# Fitting a helical minibinder to an acidic acetyltransferase surface

The chemical problem at this site was a mixture of charge and grease. On the ribosomal-protein-alanine N-acetyltransferase from Clostridia, aspartates and glutamates lay among exposed hydrophobic side chains. Covering nonpolar surface generally helps a complex form, but taking water away from a nearby carboxylate is costly unless it gets another partner.

The target sequence: MITERLEINRVTPNDKEDYFINISNDKKVLETFICNYAESLEEFDFKPYLEMENLFAIRIKGTRKLIGIILYFDNNGESCEIGYGIGSAYWNKGYATEAVAAFIEYCFSDLNLKKVYASYFTGNDSSKRVMEKCGMKYDHFVEKELEYLGEERDLTYYVIER

The starting minibinder, 86 residues long: MSEEQRIRRIFKTLRINLPELKVKYKDMPEEEGIDKIEEELIKLVENYGIEITPENREFIREIATLVFKAIKDPEARIEFIKLLKQ

Co-folded model of the target and the binder:
Amino acid sequence: MITERLEINRVTPNDKEDYFINISNDKKVLETFICNYAESLEEFDFKPYLEMENLFAIRIKGTRKLIGIILYFDNNGESCEIGYGIGSAYWNKGYATEAVAAFIEYCFSDLNLKKVYASYFTGNDSSKRVMEKCGMKYDHFVEKELEYLGEERDLTYYVIER
Amino acid sequence: MSEEQRIRRIFKTLRINLPELKVKYKDMPEEEGIDKIEEELIKLVENYGIEITPENREFIREIATLVFKAIKDPEARIEFIKLLKQ
Repeated sequence: MITERLEINRVTPNDKEDYFINISNDKKVLETFICNYAESLEEFDFKPYLEMENLFAIRIKGTRKLIGIILYFDNNGESCEIGYGIGSAYWNKGYATEAVAAFIEYCFSDLNLKKVYASYFTGNDSSKRVMEKCGMKYDHFVEKELEYLGEERDLTYYVIER
Repeated sequence: MSEEQRIRRIFKTLRINLPELKVKYKDMPEEEGIDKIEEELIKLVENYGIEITPENREFIREIATLVFKAIKDPEARIEFIKLLKQ
């Protein structure tokens, strides 16, 4: 996938350090994006991410720099849910909106789905704005949906249909 | 809430982790794959400060068995995701 400023493609072996810096070791990212924390590159088990078919790198176009990831899960042949994380150094530049819009189109065109869901921990206004800018609509709210980082989390779900 | 209810909420994140678990364990023999998944689930539960008991270990192994089926069979994966959303 190619956008105005981004390339979205498979994770490669050369992405390990950027992935660590911008996702797995970025504590600001982990506050709102469910993923495994890695304290050091030595502890970072990167190999599975190279083989995941549902996981994509978000790169600044014309560079090899991975600034984020985007993935789908719960694909049942009609719908999926998407998740994304952008390194905190790259926030507030419109990258999330640009990546999410392109990935929603991938879900419709390449995965042949009819619905794409996204969720956020309730109160995360930045994720809400991203979803709204991508044309997603409020779908439902689940109180105490799951536990993450020692806290019960309420989730708000948005959906887009084609 | 009960300890089992808390463990169920912790395990709701597994639907996000299924693709990673598939990569790690799909090619293992069934008993070995289930054992490895159980080990990961035990570590996840312990990270939340929950002590492993005979009762909750049995529950954790039941979930590990369902996860192993879900990573190998698309129909089982769909059913597992439905169970997690209950």

None of these binders was made or assayed, so every structure and binding effect here is a prediction. Each step was compared with the baseline, meaning the best design up to that point.

## Helix 4 and the loop around target D74

Step 1 was R77E, a charge reversal in binder helix 4, where the arginine had no lasting contact with the target. It left the binder's predicted hold about as it was. The glutamate found no partner either, which probably explained the indifference, and the mutation was dropped.

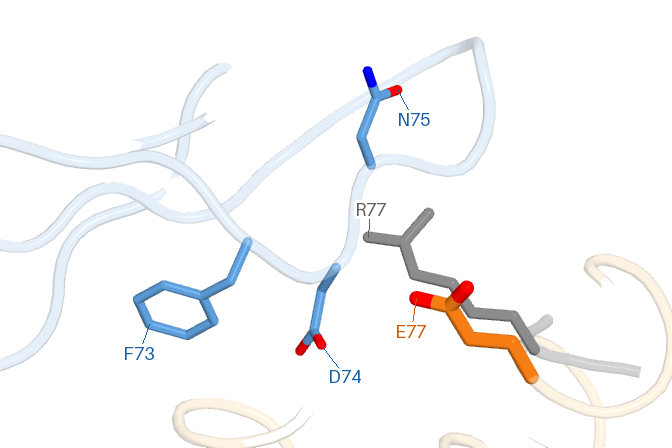
R77E beside target F73, D74 and N75, with the old side chain in gray, the new one in orange and target residues in blue. In every panel, a dashed line is a polar contact in that particular model; the text counts only contacts that most of the models share.

Step 2, I81V, shortened a helix 4 isoleucine that rested against target D74. Its modelled influence on binding was roughly neutral. Valine still reached D74, so the extra carbon seemed dispensable, but the baseline kept isoleucine.

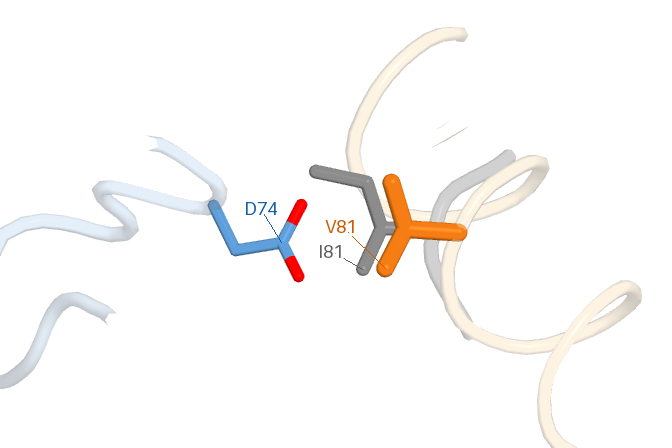
I81V next to target D74.

## Helix 1 and the hydrophobic patch

Step 3 was E20L, in binder helix 1, where the glutamate only grazed target N36, P48, Y49 and M52. Once it was introduced, the predicted interaction strengthened. Leucine settled against target P48, Y49 and M52, and binder K12 picked up target L146. A nonpolar side chain probably suited those rings and the methionine better than a carboxylate did. E20L entered the baseline.

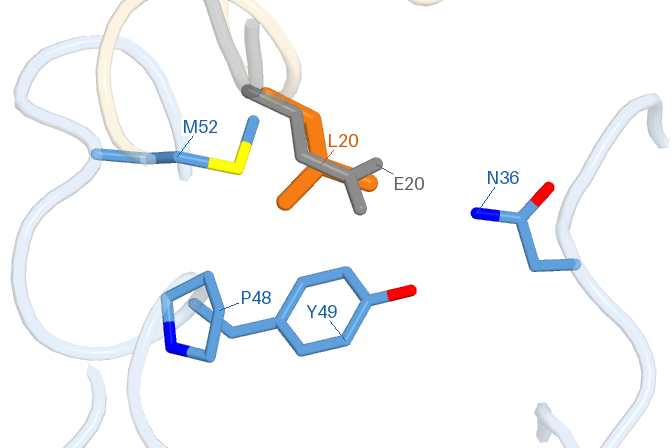
E20L among target N36, P48, Y49 and M52.

Step 4, N17Y, changed a residue one helical turn away that just brushed target N36. Following this mutation, computed binding was enhanced. Tyrosine lay against target I34 and C35, suggesting that its ring covered surface the short asparagine could not reach. Elsewhere, binder R77 gained a hydrogen bond to the backbone of target N75. N17Y was carried forward.

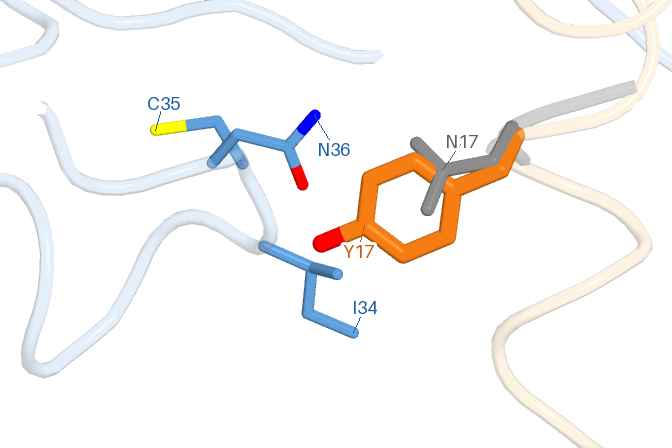
N17Y with target I34, C35 and N36.

Step 5 combined I10R/L20K/V23L along helix 1. Binder I10 had leaned on target E147, L20 on target P48, Y49 and M52, and V23 on target P48, E51 and M52. The combination left the predicted hold far looser and was discarded. The binder could not be placed reliably, so there were no new contacts to interpret. Returning a charge to the hydrophobic patch was a plausible cause, but no mutation was isolated.

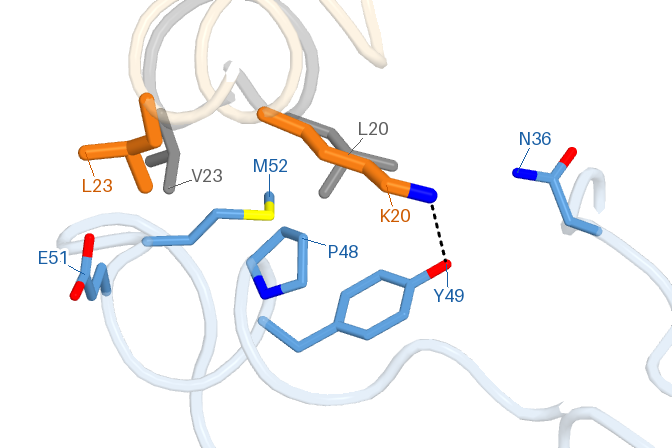
L20K/V23L near target N36, P48, Y49, E51 and M52.

## The acidic flanks

Step 6 was R77Y, replacing the arginine now bonded to the backbone of target N75. It had little influence on predicted binding and was not kept. Tyrosine hydrogen-bonded to the backbone of target D74 instead, apparently an even trade.

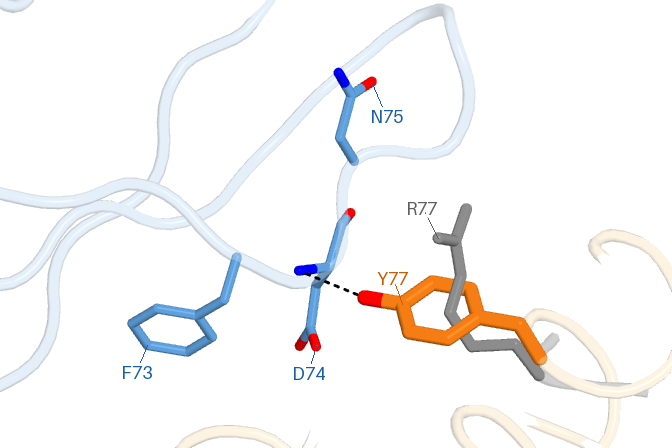
R77Y beside target F73, D74 and N75.

Step 7, M1K, altered the binder's N-terminal residue, which skimmed target E152. With lysine in place, the modelled interaction persisted essentially unaltered, and so did the baseline. Lysine made no persistent contact despite the nearby acid, perhaps because chain ends tend to be mobile.

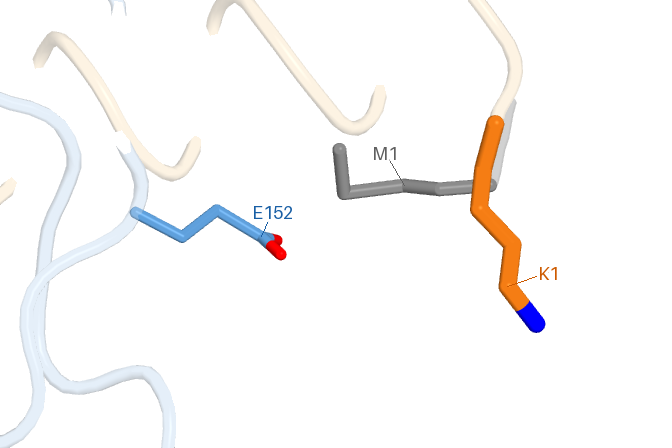
M1K near target E152.

Step 8 was I10K, at the helix 1 isoleucine lying against target E147. Following this mutation, predicted binding was reduced. Lysine kept the contact and formed a salt bridge with E147, and binder Y17 gained a hydrogen bond to target N36. However, binder R6 lost its own salt bridge to E147, while binder R9 lost its backbone hydrogen bond to E147 and its contact with target K144. The new charge seemed to compete for an acid that already had a partner, so I10 stayed.

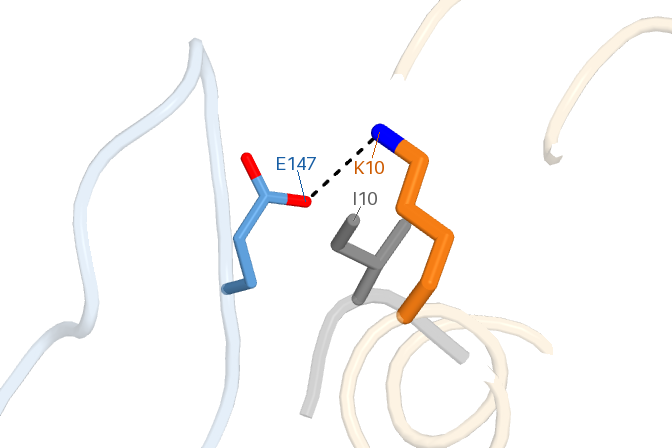
I10K next to target E147.

Step 9, R77A, cut back the arginine that bonded to the backbone of target N75. The computed hold remained much as before. Alanine had no regular contact with the target, suggesting that the arginine's hydrogen bond was worth little. The baseline was unchanged.

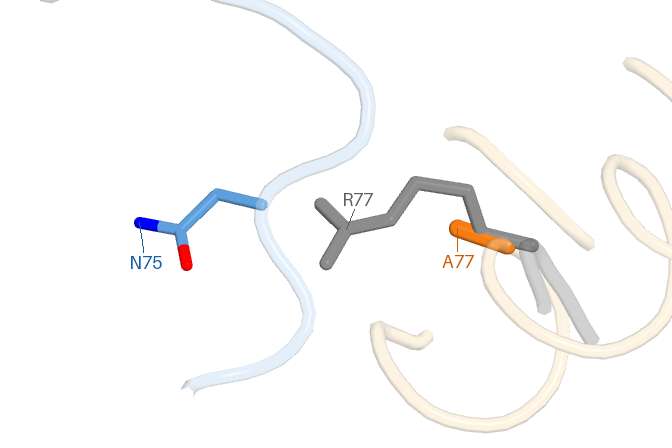
R77A near target N75.

## Side-chain size along helix 1

Step 10 paired L20Y/K24H. Binder L20 had covered target P48, Y49 and M52, and binder K24 also touched P48. The pair strongly disfavored binding in the prediction and was rejected. Tyrosine met the same residues as leucine, and histidine kept P48 while adding a hydrogen bond to target D45. Target M52 gained contact with binder P19 and lost it with binder V23. These modest shifts did not explain so large a loss, and neither mutation could be blamed alone.

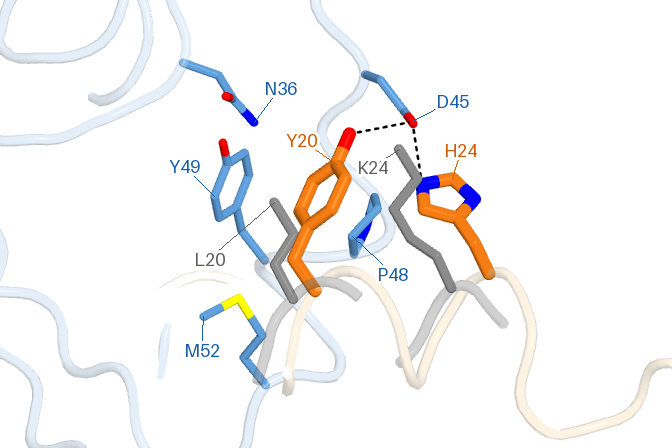
L20Y/K24H with target N36, D45, P48, Y49 and M52.

Step 11, T13L, enlarged a threonine that sat against target I34 and L146. Once leucine was introduced, the predicted interaction stayed about the same. Leucine kept those neighbors and reached target Y148, while binder R15 came to rest on target D74 and binder Y17 touched and hydrogen-bonded to target N36. The added contacts brought no clear benefit, and T13 remained.

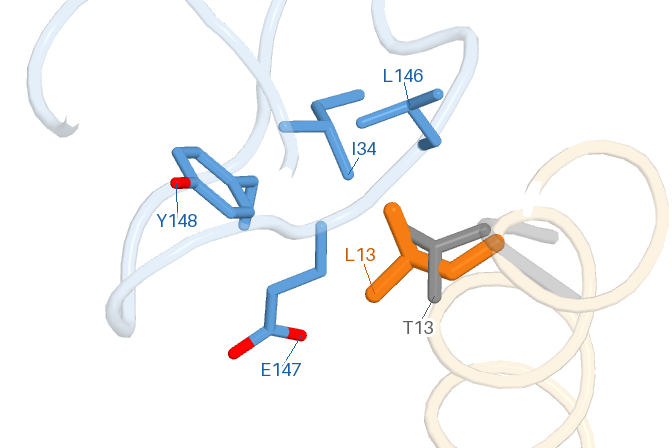
T13L among target I34, L146, E147 and Y148.

Step 12 combined M1K/P19G/V23A. Binder M1 had only grazed target E152, P19 had rested on target N54, and V23 on target P48, E51 and M52. Following these mutations, modelled binding was enhanced, and all three joined the baseline.

The lysine still had no stable partner, glycine lightly brushed target M52 and N54, and alanine retained target P48 and E51. Binder Y17 gained a hydrogen bond to target N36. Since M1K alone had been neutral, the helix mutations were the likelier source. Removing a proline from within a helix and trimming a nearby side chain might have let it seat better, though their effects were not separated.

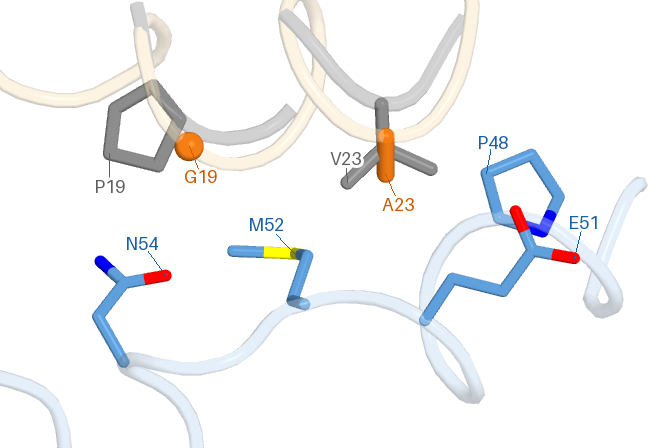
P19G/V23A beside target P48, E51, M52 and N54.

## Back at the target D74 loop

Step 13 tried R77Y on this baseline, in which the arginine had no lasting target contact. The mutation left the predicted hold tighter and was kept. Tyrosine hydrogen-bonded to the backbone of target D74, as in step 6, but now also lay against that residue. With extra packing and no arginine bond to give up, the exchange was plausibly a net gain. A neutral result on one background had not settled the matter for another.

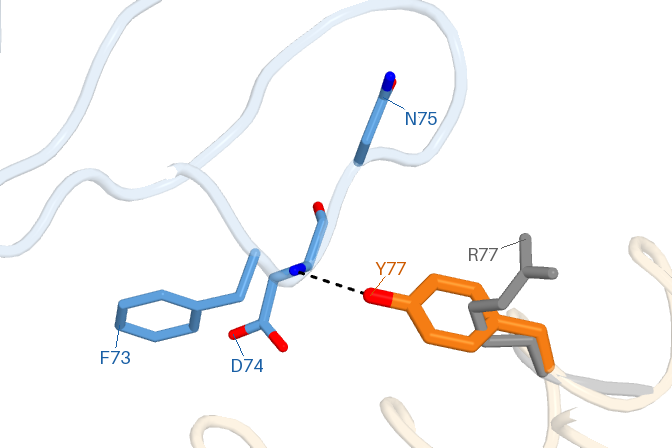
R77Y with target F73, D74 and N75.

## Helix 1 against the strand around target L146

Step 14 was T13A, shrinking a threonine that at this point leaned on target I34. It disfavored binding in the model. Alanine scarcely reached I34, and binder Y48, in helix 2, lost contact with target Y148. Binder K12 and Y17 gained hydrogen bonds to the backbones of target E145 and I34, respectively, and Y17 reached target M52, but these evidently did not compensate. As leucine had been tolerated, the position probably needed some minimum bulk. Threonine was retained.

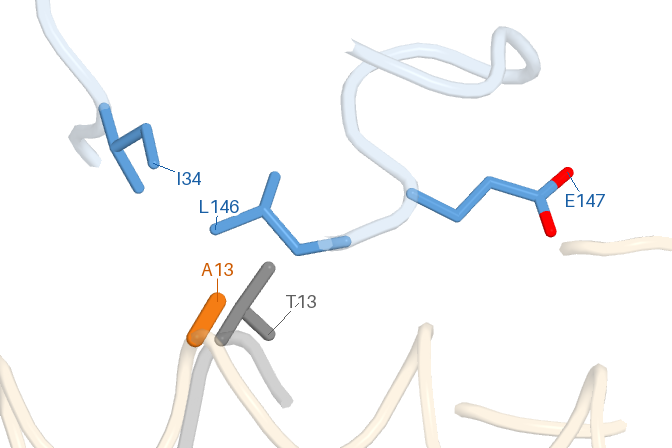
T13A near target I34, L146 and E147.

Step 15 paired R9L in helix 1 with I81V in helix 4. Binder R9 had touched target K144 and L146, with a salt bridge to target E152 and a backbone hydrogen bond to target E147, while binder I81 rested on target D74. Once R9L/I81V was introduced, the predicted interaction strengthened, and both were kept.

Leucine lay against target L146 and E152 and preserved the backbone bond, and valine still met D74. Binder K1 now formed a salt bridge with E152. Binder R15 took over the salt bridge to target E145 from binder K12 and lost contact with target F73. The earlier neutrality of I81V pointed toward R9L, perhaps because leucine supplied nonpolar packing while K1 looked after the charge. That remained an inference, since the background had changed and R9L was never tried alone.

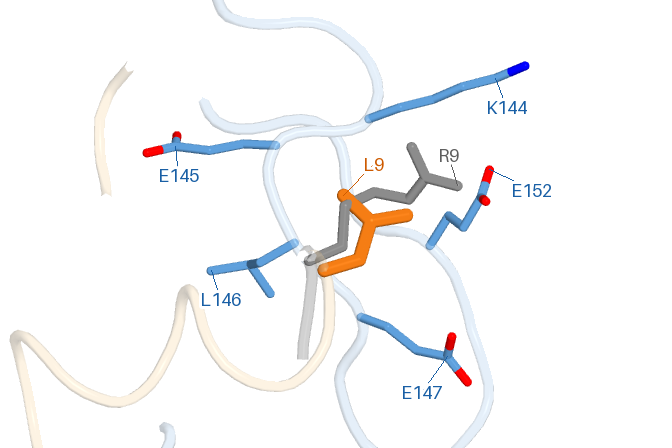
R9L among target K144, E145, L146, E147 and E152.

## The whole interface

The best design came from step 15 and carried M1K/R9L/N17Y/P19G/E20L/V23A/R77Y/I81V. It was predicted to bind far better than the start, and its interface was modelled with confidence.

Its sequence: KSEEQRIRLIFKTLRIYLGLLKAKYKDMPEEEGIDKIEEELIKLVENYGIEITPENREFIREIATLVFKAIKDPEAYIEFVKLLKQ

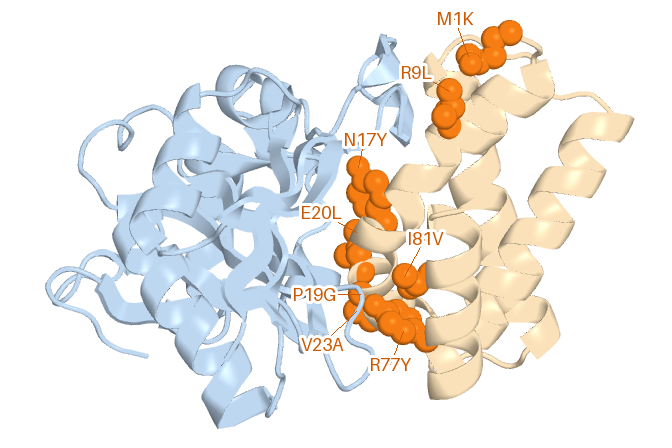
The final complex, with the target in pale blue, the binder in pale orange and side chains that differ from the start as orange spheres.

The predictions favored a largely nonpolar face on binder helix 1. The clearest support was for leucine at 20, against target P48, Y49 and M52, and tyrosine at 17, against target I34 and C35. Position 13 did better with threonine than alanine and tolerated leucine, and position 10 preferred isoleucine to lysine. Leucine at 9, glycine at 19 and alanine at 23 were favored as parts of combinations. On helix 4, tyrosine at 77 helped in the later background, while either isoleucine or valine served at 81.

Around that face, the favored design gave the target's acids positive partners: binder K1 for E152, R6 for E147, R15 for D74, E81 and E145, and K85 for D74. Binder I16 covered target I34 and F73, and binder Y48 lay along target E147 to G150. Apart from K1, these residues were never varied, so their importance rested on modelled contacts alone.

The predictions argued against a charge at binder position 20, a lysine at 10 competing for target E147, and cutting position 13 down to alanine. They weighed most heavily against I10R/L20K/V23L and L20Y/K24H, both of which gave up the leucine on the hydrophobic patch, among other changes.